The target was a bacterial protein annotated as Pathogenicity locus.

Target sequence: MSGQANNSGRPRAPRSPRNPQDLRTIPGVGPSLAKDLVDLGFCRVSQLQGADPEQMYRRLCALRGGHIDRCVLYVFRCAVYYAGSDEPDPALLRWWAWKDRLGPGRACTEVSR

Starting minibinder: QPYDGYSDMYYEFYRLYKKKGLSIKDTLKVFEMSIEDMLEIVNDKLYSLERGYIKEYNKDELIELLKEIKKILEENQ

A model of the two together, with the target as the first chain:
Amino acid sequence: MSGQANNSGRPRAPRSPRNPQDLRTIPGVGPSLAKDLVDLGFCRVSQLQGADPEQMYRRLCALRGGHIDRCVLYVFRCAVYYAGSDEPDPALLRWWAWKDRLGPGRACTEVSR
Amino acid sequence: QPYDGYSDMYYEFYRLYKKKGLSIKDTLKVFEMSIEDMLEIVNDKLYSLERGYIKEYNKDELIELLKEIKKILEENQ
Repeated sequence: MSGQANNSGRPRAPRSPRNPQDLRTIPGVGPSLAKDLVDLGFCRVSQLQGADPEQMYRRLCALRGGHIDRCVLYVFRCAVYYAGSDEPDPALLRWWAWKDRLGPGRACTEVSR
Repeated sequence: QPYDGYSDMYYEFYRLYKKKGLSIKDTLKVFEMSIEDMLEIVNDKLYSLERGYIKEYNKDELIELLKEIKKILEENQ
């Protein structure tokens, strides 16, 4: 908490994240990534279950017209895992664990239409 | 909790290395990443922030932190 990284100079966070389907309950997702997910058509956590995080990342890059850093892809992999897990492994709720680990909803071919 | 939670990794790296004084090896072990992998993430984020492809609260502070981490990593390659 204190390294003060999360509270430096900002107003108090709203308390709206009490809703477990609020996108901001997802590890690594704050206001900016929540908006990105909404722009991709996801407004609830349950809608990420079975999604393809590689496709999500490619679609977002297309929507924004350029390259987006790949940590967003890793957060998407983590988010799909989170959404599909009843008892998630705490180690896999760290988004950087997904740099070299493929997301649970990844289709290996065109099946993910 | 930060508004964009992915930034916590960068602040934790800095804290472990600069504040707690862990070696670079022990610091990277916490994240299970090589120097090369961490540099890739840091450089990619810097490119995105400096080009305006993403919006970030405290953008200038984050850029400075990332530049510091980049220097640490490069000095230890």

All structures and changes in binding described here were computed, and none was checked by experiment.

The first trial made K45M in binder helix 3, where the lysine formed a salt bridge with target D69. The variant was predicted to bind worse and was dropped. Methionine still lay against D69, so the missing charge pair was the likely cost.

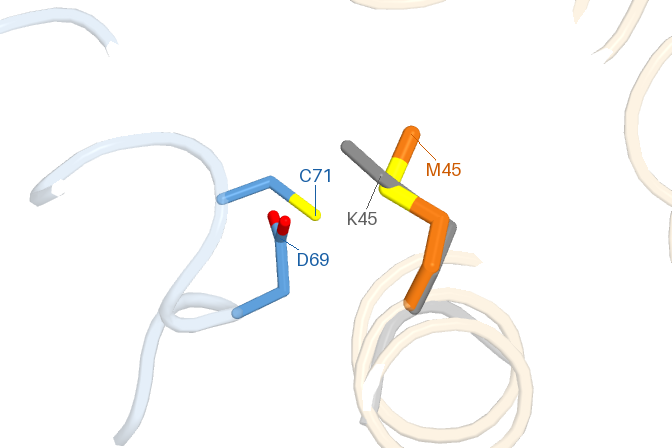
K45M beside target D69 and C71, with the old side chain gray, the new one orange and target residues blue. The close-ups each come from a single predicted structure, whose polar contacts are dashed; the discussion ignores those that don't recur across predictions.

Trial 2 made Y6F in helix 1, where the tyrosine nestled against target L33, C71 and W95. Predicted affinity hardly changed, and the starting sequence remained the working design. Phenylalanine touched the same residues plus V72 and V75, suggesting that this nonpolar pocket did not need the hydroxyl.

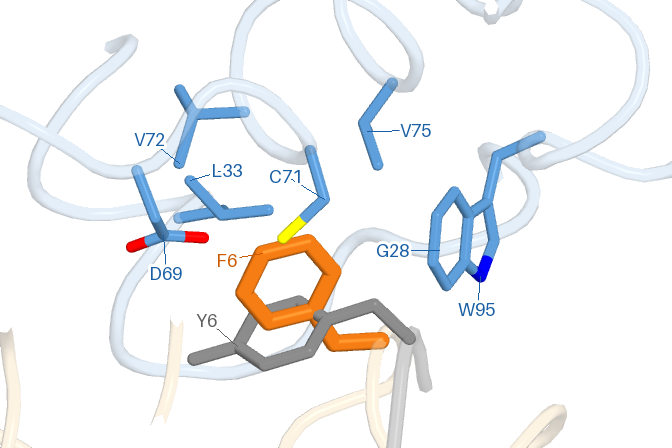
Y6F among target L33, C71, V72, V75 and W95.

Trial 3 combined G5S in the opening loop with Y10P in helix 1. The glycine had grazed target G28 and G30, and the tyrosine C71 and W95. The pair came out behind in the prediction. The binder shifted, and its Y6 lost a backbone hydrogen bond to target W95. Proline may have distorted the helix, though it was not tested alone.

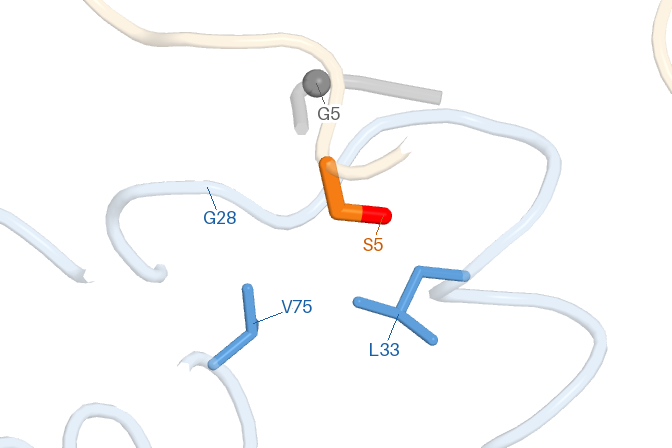
G5S near target G28, L33 and V75, with the old binder overlaid on the new pose.

Trial 4 paired Y6M, in the nonpolar pocket, with M33L, at a loop residue resting on target K99. The variant was predicted to bind better and became the working design. Binder M6 contacted target L33, C71, V72, V75 and W95 and made a backbone hydrogen bond with G28, while binder L33 settled against target W96. Either change could have improved the hydrophobic fit.

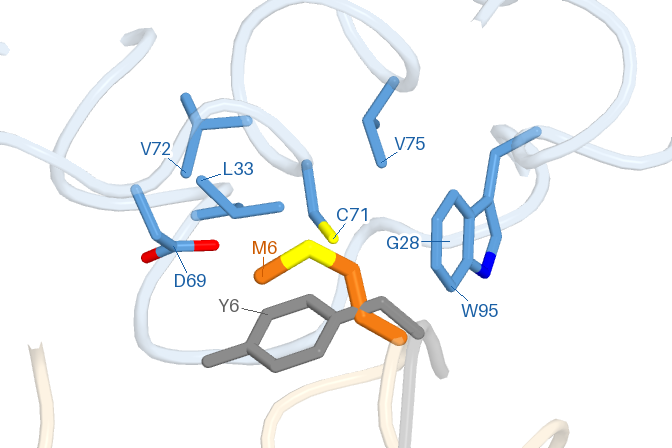
Y6M among target G28, L33, C71, V72, V75 and W95.

In trial 5, the pocket mutation M6R accompanied F31I in helix 2, where the phenylalanine lay against target W96. Predicted affinity was far lower, and no reliable bound arrangement emerged. Burying a charge and removing an aromatic contact were both plausible causes.

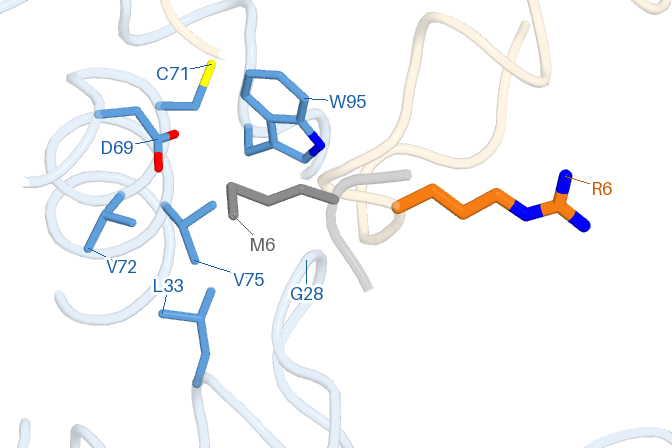
M6R overlaid on the earlier pose, near target L33, C71, V72, V75 and W95.

Trial 6 made D8Q, at a helix 1 position without lasting target contact, and I41M in helix 3, where isoleucine touched target C71, W95 and K99. The pair came out ahead in the prediction, and both were carried forward. Q8 still had no steady partner and M41 kept the same neighbours, so their contacts did not explain the gain.

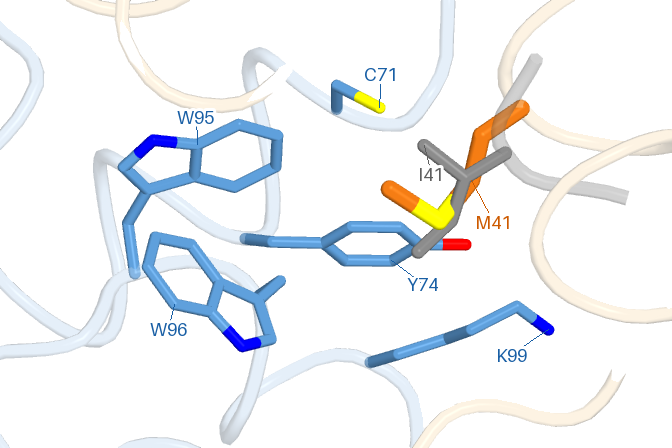
I41M near target C71, Y74, W95, W96 and K99.

Trial 7 made M6Y, replacing the methionine that filled the pocket beside target W95. The variant was predicted to bind about equally well, and methionine stayed. Tyrosine kept the pocket contacts and added a hydrogen bond to target D69. The tie hinted that M33L had mattered in trial 4, although the background had since changed.

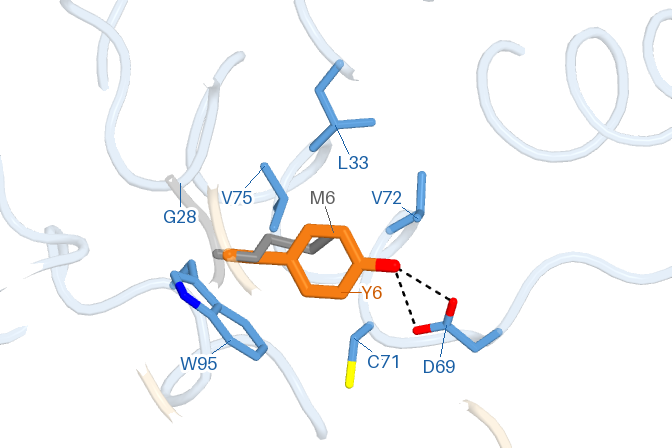
M6Y among target G28, L33, D69, C71 and W95.

Trial 8 changed two binder loop residues with L33Y and E56A. The leucine had rested on target W96, and the glutamate had only brushed S32. Predicted affinity was lower. Y33 reached target K99 and hydrogen-bonded to the W96 backbone, but binder F31 lost its own backbone bond to W96. The larger ring may have displaced its neighbour, though E56A could have contributed.

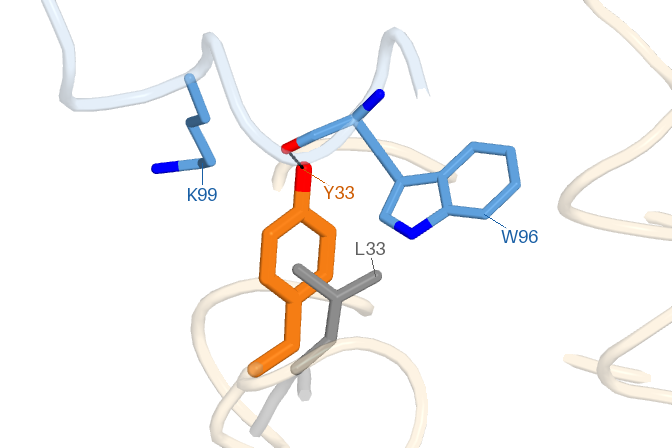
L33Y beside target W96 and K99.

Trial 9 made E56S alone, at the glutamate bordering target S32. It came out level in the prediction and was not kept. Serine made no lasting contact, suggesting that the glutamate contributed little.

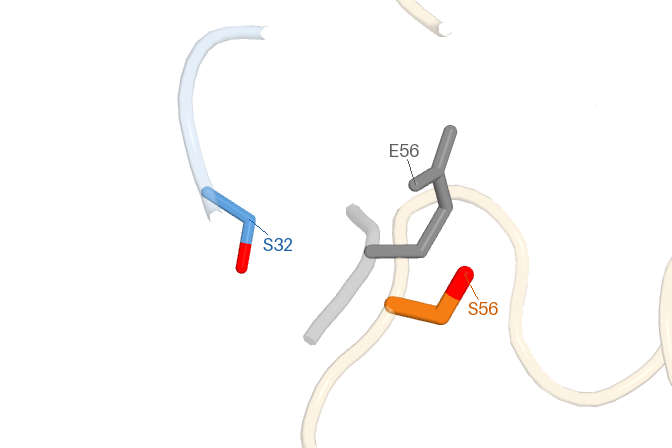
E56S near target S32.

Trial 10 combined F31M, at the ring lying on target W96, with E56K near target S32. The variant was predicted to bind far worse. M31 kept the backbone hydrogen bond to W96 but lost the packing, and K56 had no steady partner. The missing ring was the likelier cause, although the charge reversal could not be excluded.

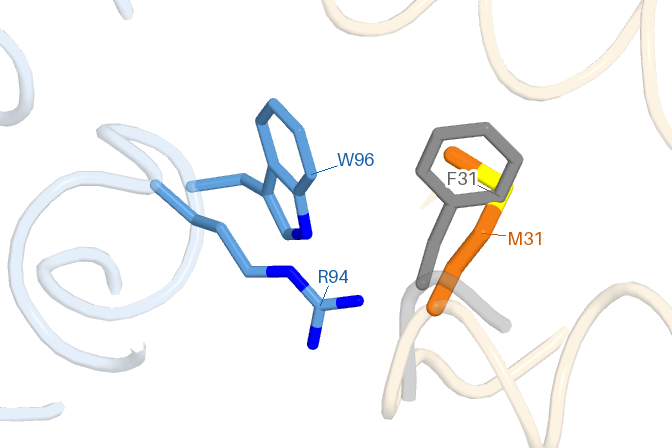
F31M beside target R94 and W96.

Trial 11 made D4Y in the opening loop, where aspartate hydrogen-bonded to target S32. Predicted affinity was higher, and the mutation joined the working design. Tyrosine lay against target P31, probably benefiting from the way aromatic rings stack on proline. Elsewhere, binder Y10, Y53 and Y57 gained contacts with target W95, G65 and S32, respectively.

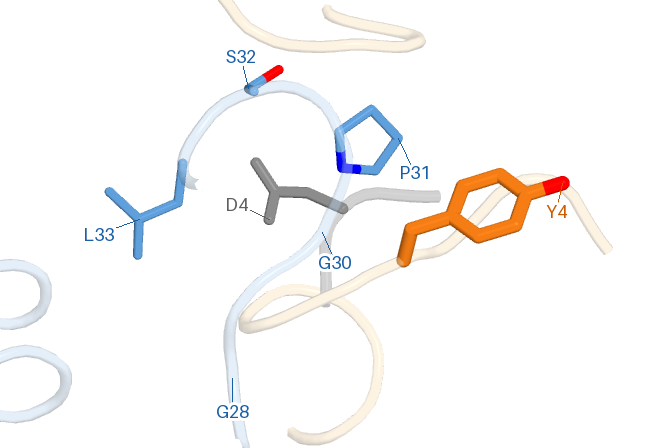
D4Y near target G30, P31 and S32.

Trial 12 paired M6F in the pocket with Y57T, at a loop residue whose backbone bonded to target S32. It came out far behind in the prediction. The binder moved, T57 let go of S32, and F6 retained only W95 and the G28 backbone bond. Since phenylalanine had been tolerated in trial 2, Y57T or the altered background may have been responsible.

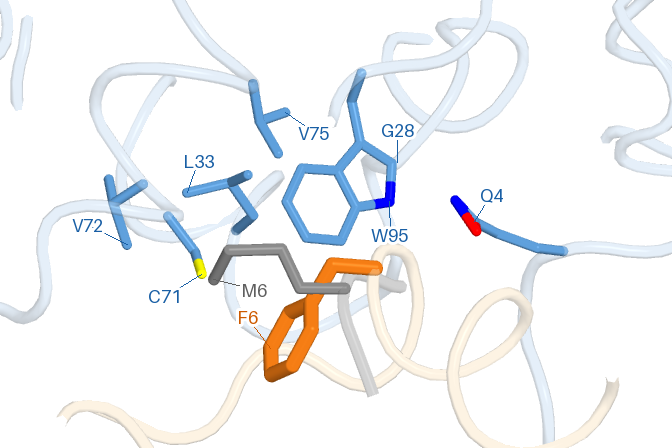
M6F with target G28, L33, C71, V72, V75 and W95.

Trial 13 made K55S, at another loop residue with a backbone hydrogen bond to target S32. Predicted affinity was essentially unchanged, and lysine was retained. Serine only skimmed S32, so that bond appeared dispensable.

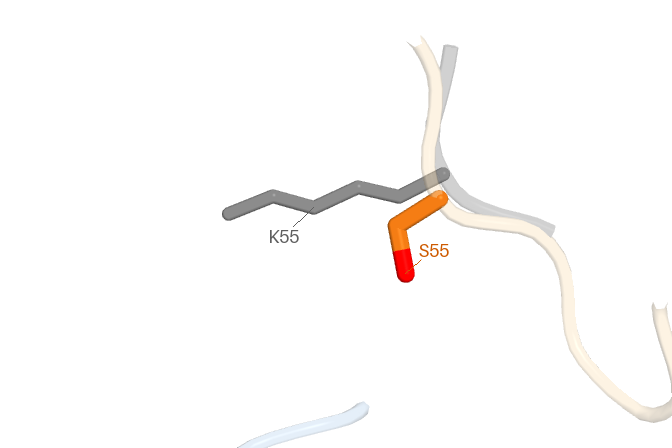
K55S with the old binder overlaid on the new pose and no target residue near enough to draw.

Trial 14 made E40D in helix 3 and Y53H in the following loop. The glutamate had paired with target K99, and the tyrosine had covered G65 and G66. The variant was predicted to bind worse. D40 preserved the salt bridge, but H53 reached only G66, and binder Y4, Y10 and Y57 lost contacts. Either shorter side chain could have loosened the fit.

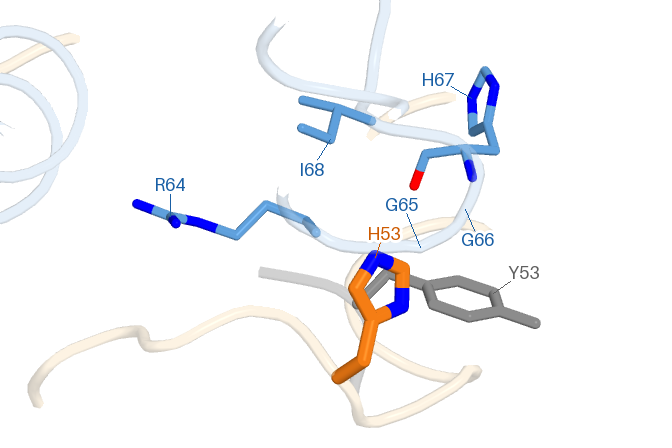
Y53H beside target R64, G65, G66, H67 and I68.

In trial 15, L33Y beside target W96 accompanied D44N in helix 3. The aspartate had touched target D69 and hydrogen-bonded to H67 and the R70 backbone. Predicted affinity was much lower. The binder shifted and N44 lost both bonds, while Y33 again bonded to the W96 backbone. A carboxylate probably suited this site better than an amide, but the two mutations were not separated.

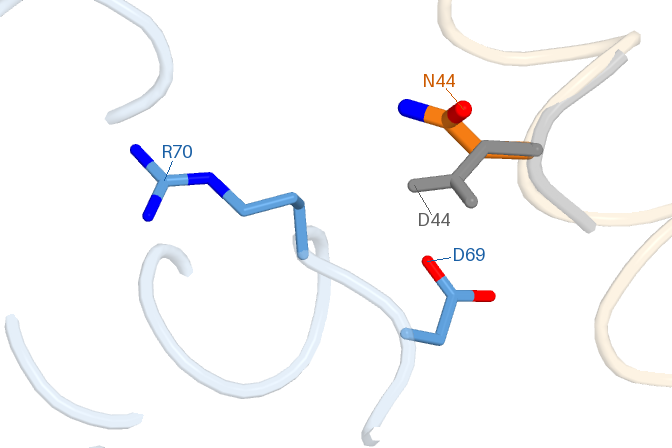
D44N near target D69 and R70, with the old binder overlaid on the new pose.

Trial 16 combined L33P and Y53Q, at the loop residues covering target W96 and the G65–G66 pair. The variant came out far behind in the prediction. Proline still touched W96, but glutamine left the glycines and binder I54 lost target I68. Glycines expose flat backbone that a ring can cover, so losing the ring may have hurt, as may proline's rigidity.

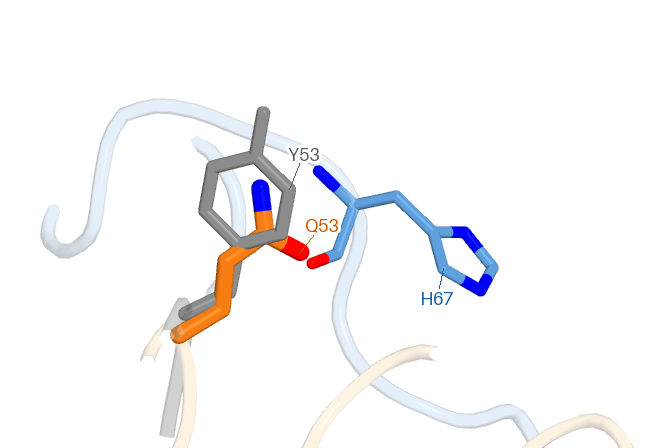
Y53Q near target H67, with the old binder overlaid on the new pose.

Trial 17 made Y47R in helix 3, where tyrosine leaned on target H67. The variant was predicted to bind worse. Arginine found no steady partner, and binder Y4 and Y53 also lost their packing. The contact between rings had probably helped to seat the binder.

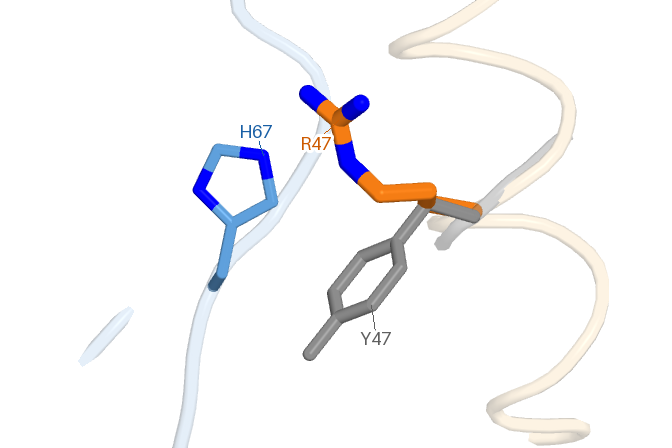
Y47R beside target H67.

Trial 18 paired G5H, at the glycine skirting target G28 to G30, with L33Y, at the leucine on target W96. Predicted affinity was lower. H5 made only glancing contact, and the binder shifted. As in both earlier Y33 variants, the tyrosine bonded to the W96 backbone while binder F31 lost its bond, which suggested competition, although L33Y was never tested alone.

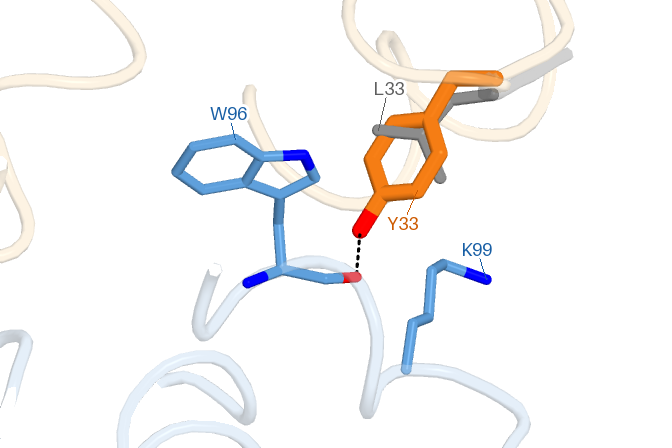
L33Y with target W96 and K99.

The best design overall came from trial 11. It carried D4Y, Y6M, D8Q, M33L and I41M and was predicted to bind far better than the start.

Final sequence: QPYYGMSQMYYEFYRLYKKKGLSIKDTLKVFELSIEDMLEMVNDKLYSLERGYIKEYNKDELIELLKEIKKILEENQ

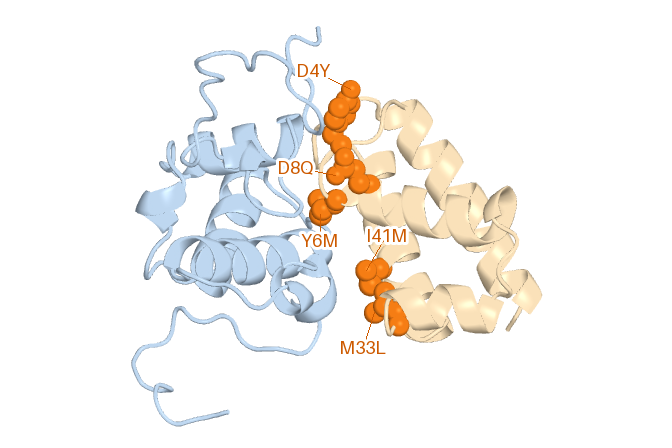
The final complex, with the target pale blue, the binder pale orange and side chains that differ from the start as orange spheres.

The predictions favored a binder with a large, uncharged side chain at position 6, in the pocket formed by target L33, C71, V72, V75 and W95. Methionine and tyrosine served about equally there. Around target W95 and W96, the best design placed M9, Y10, F31, L33 and M41. Tyrosine was favored at binder position 4 against target P31, at 47 against H67 and, less certainly, at 53 over G65 and G66. The modelled polar anchors were binder K45 opposite target D69, binder D44 bonded to H67 and the R70 backbone, and acidic residues at binder 37 and 40 facing K99. Positions 55 and 56 each tolerated serine.

The predictions disfavored removing the charge at binder position 45 or the ring at 47. Paired mutations gave less specific warnings against arginine at 6, proline at 10, nonaromatic residues at 31, tyrosine or proline at 33, asparagine at 44, smaller residues at 53 and threonine at 57.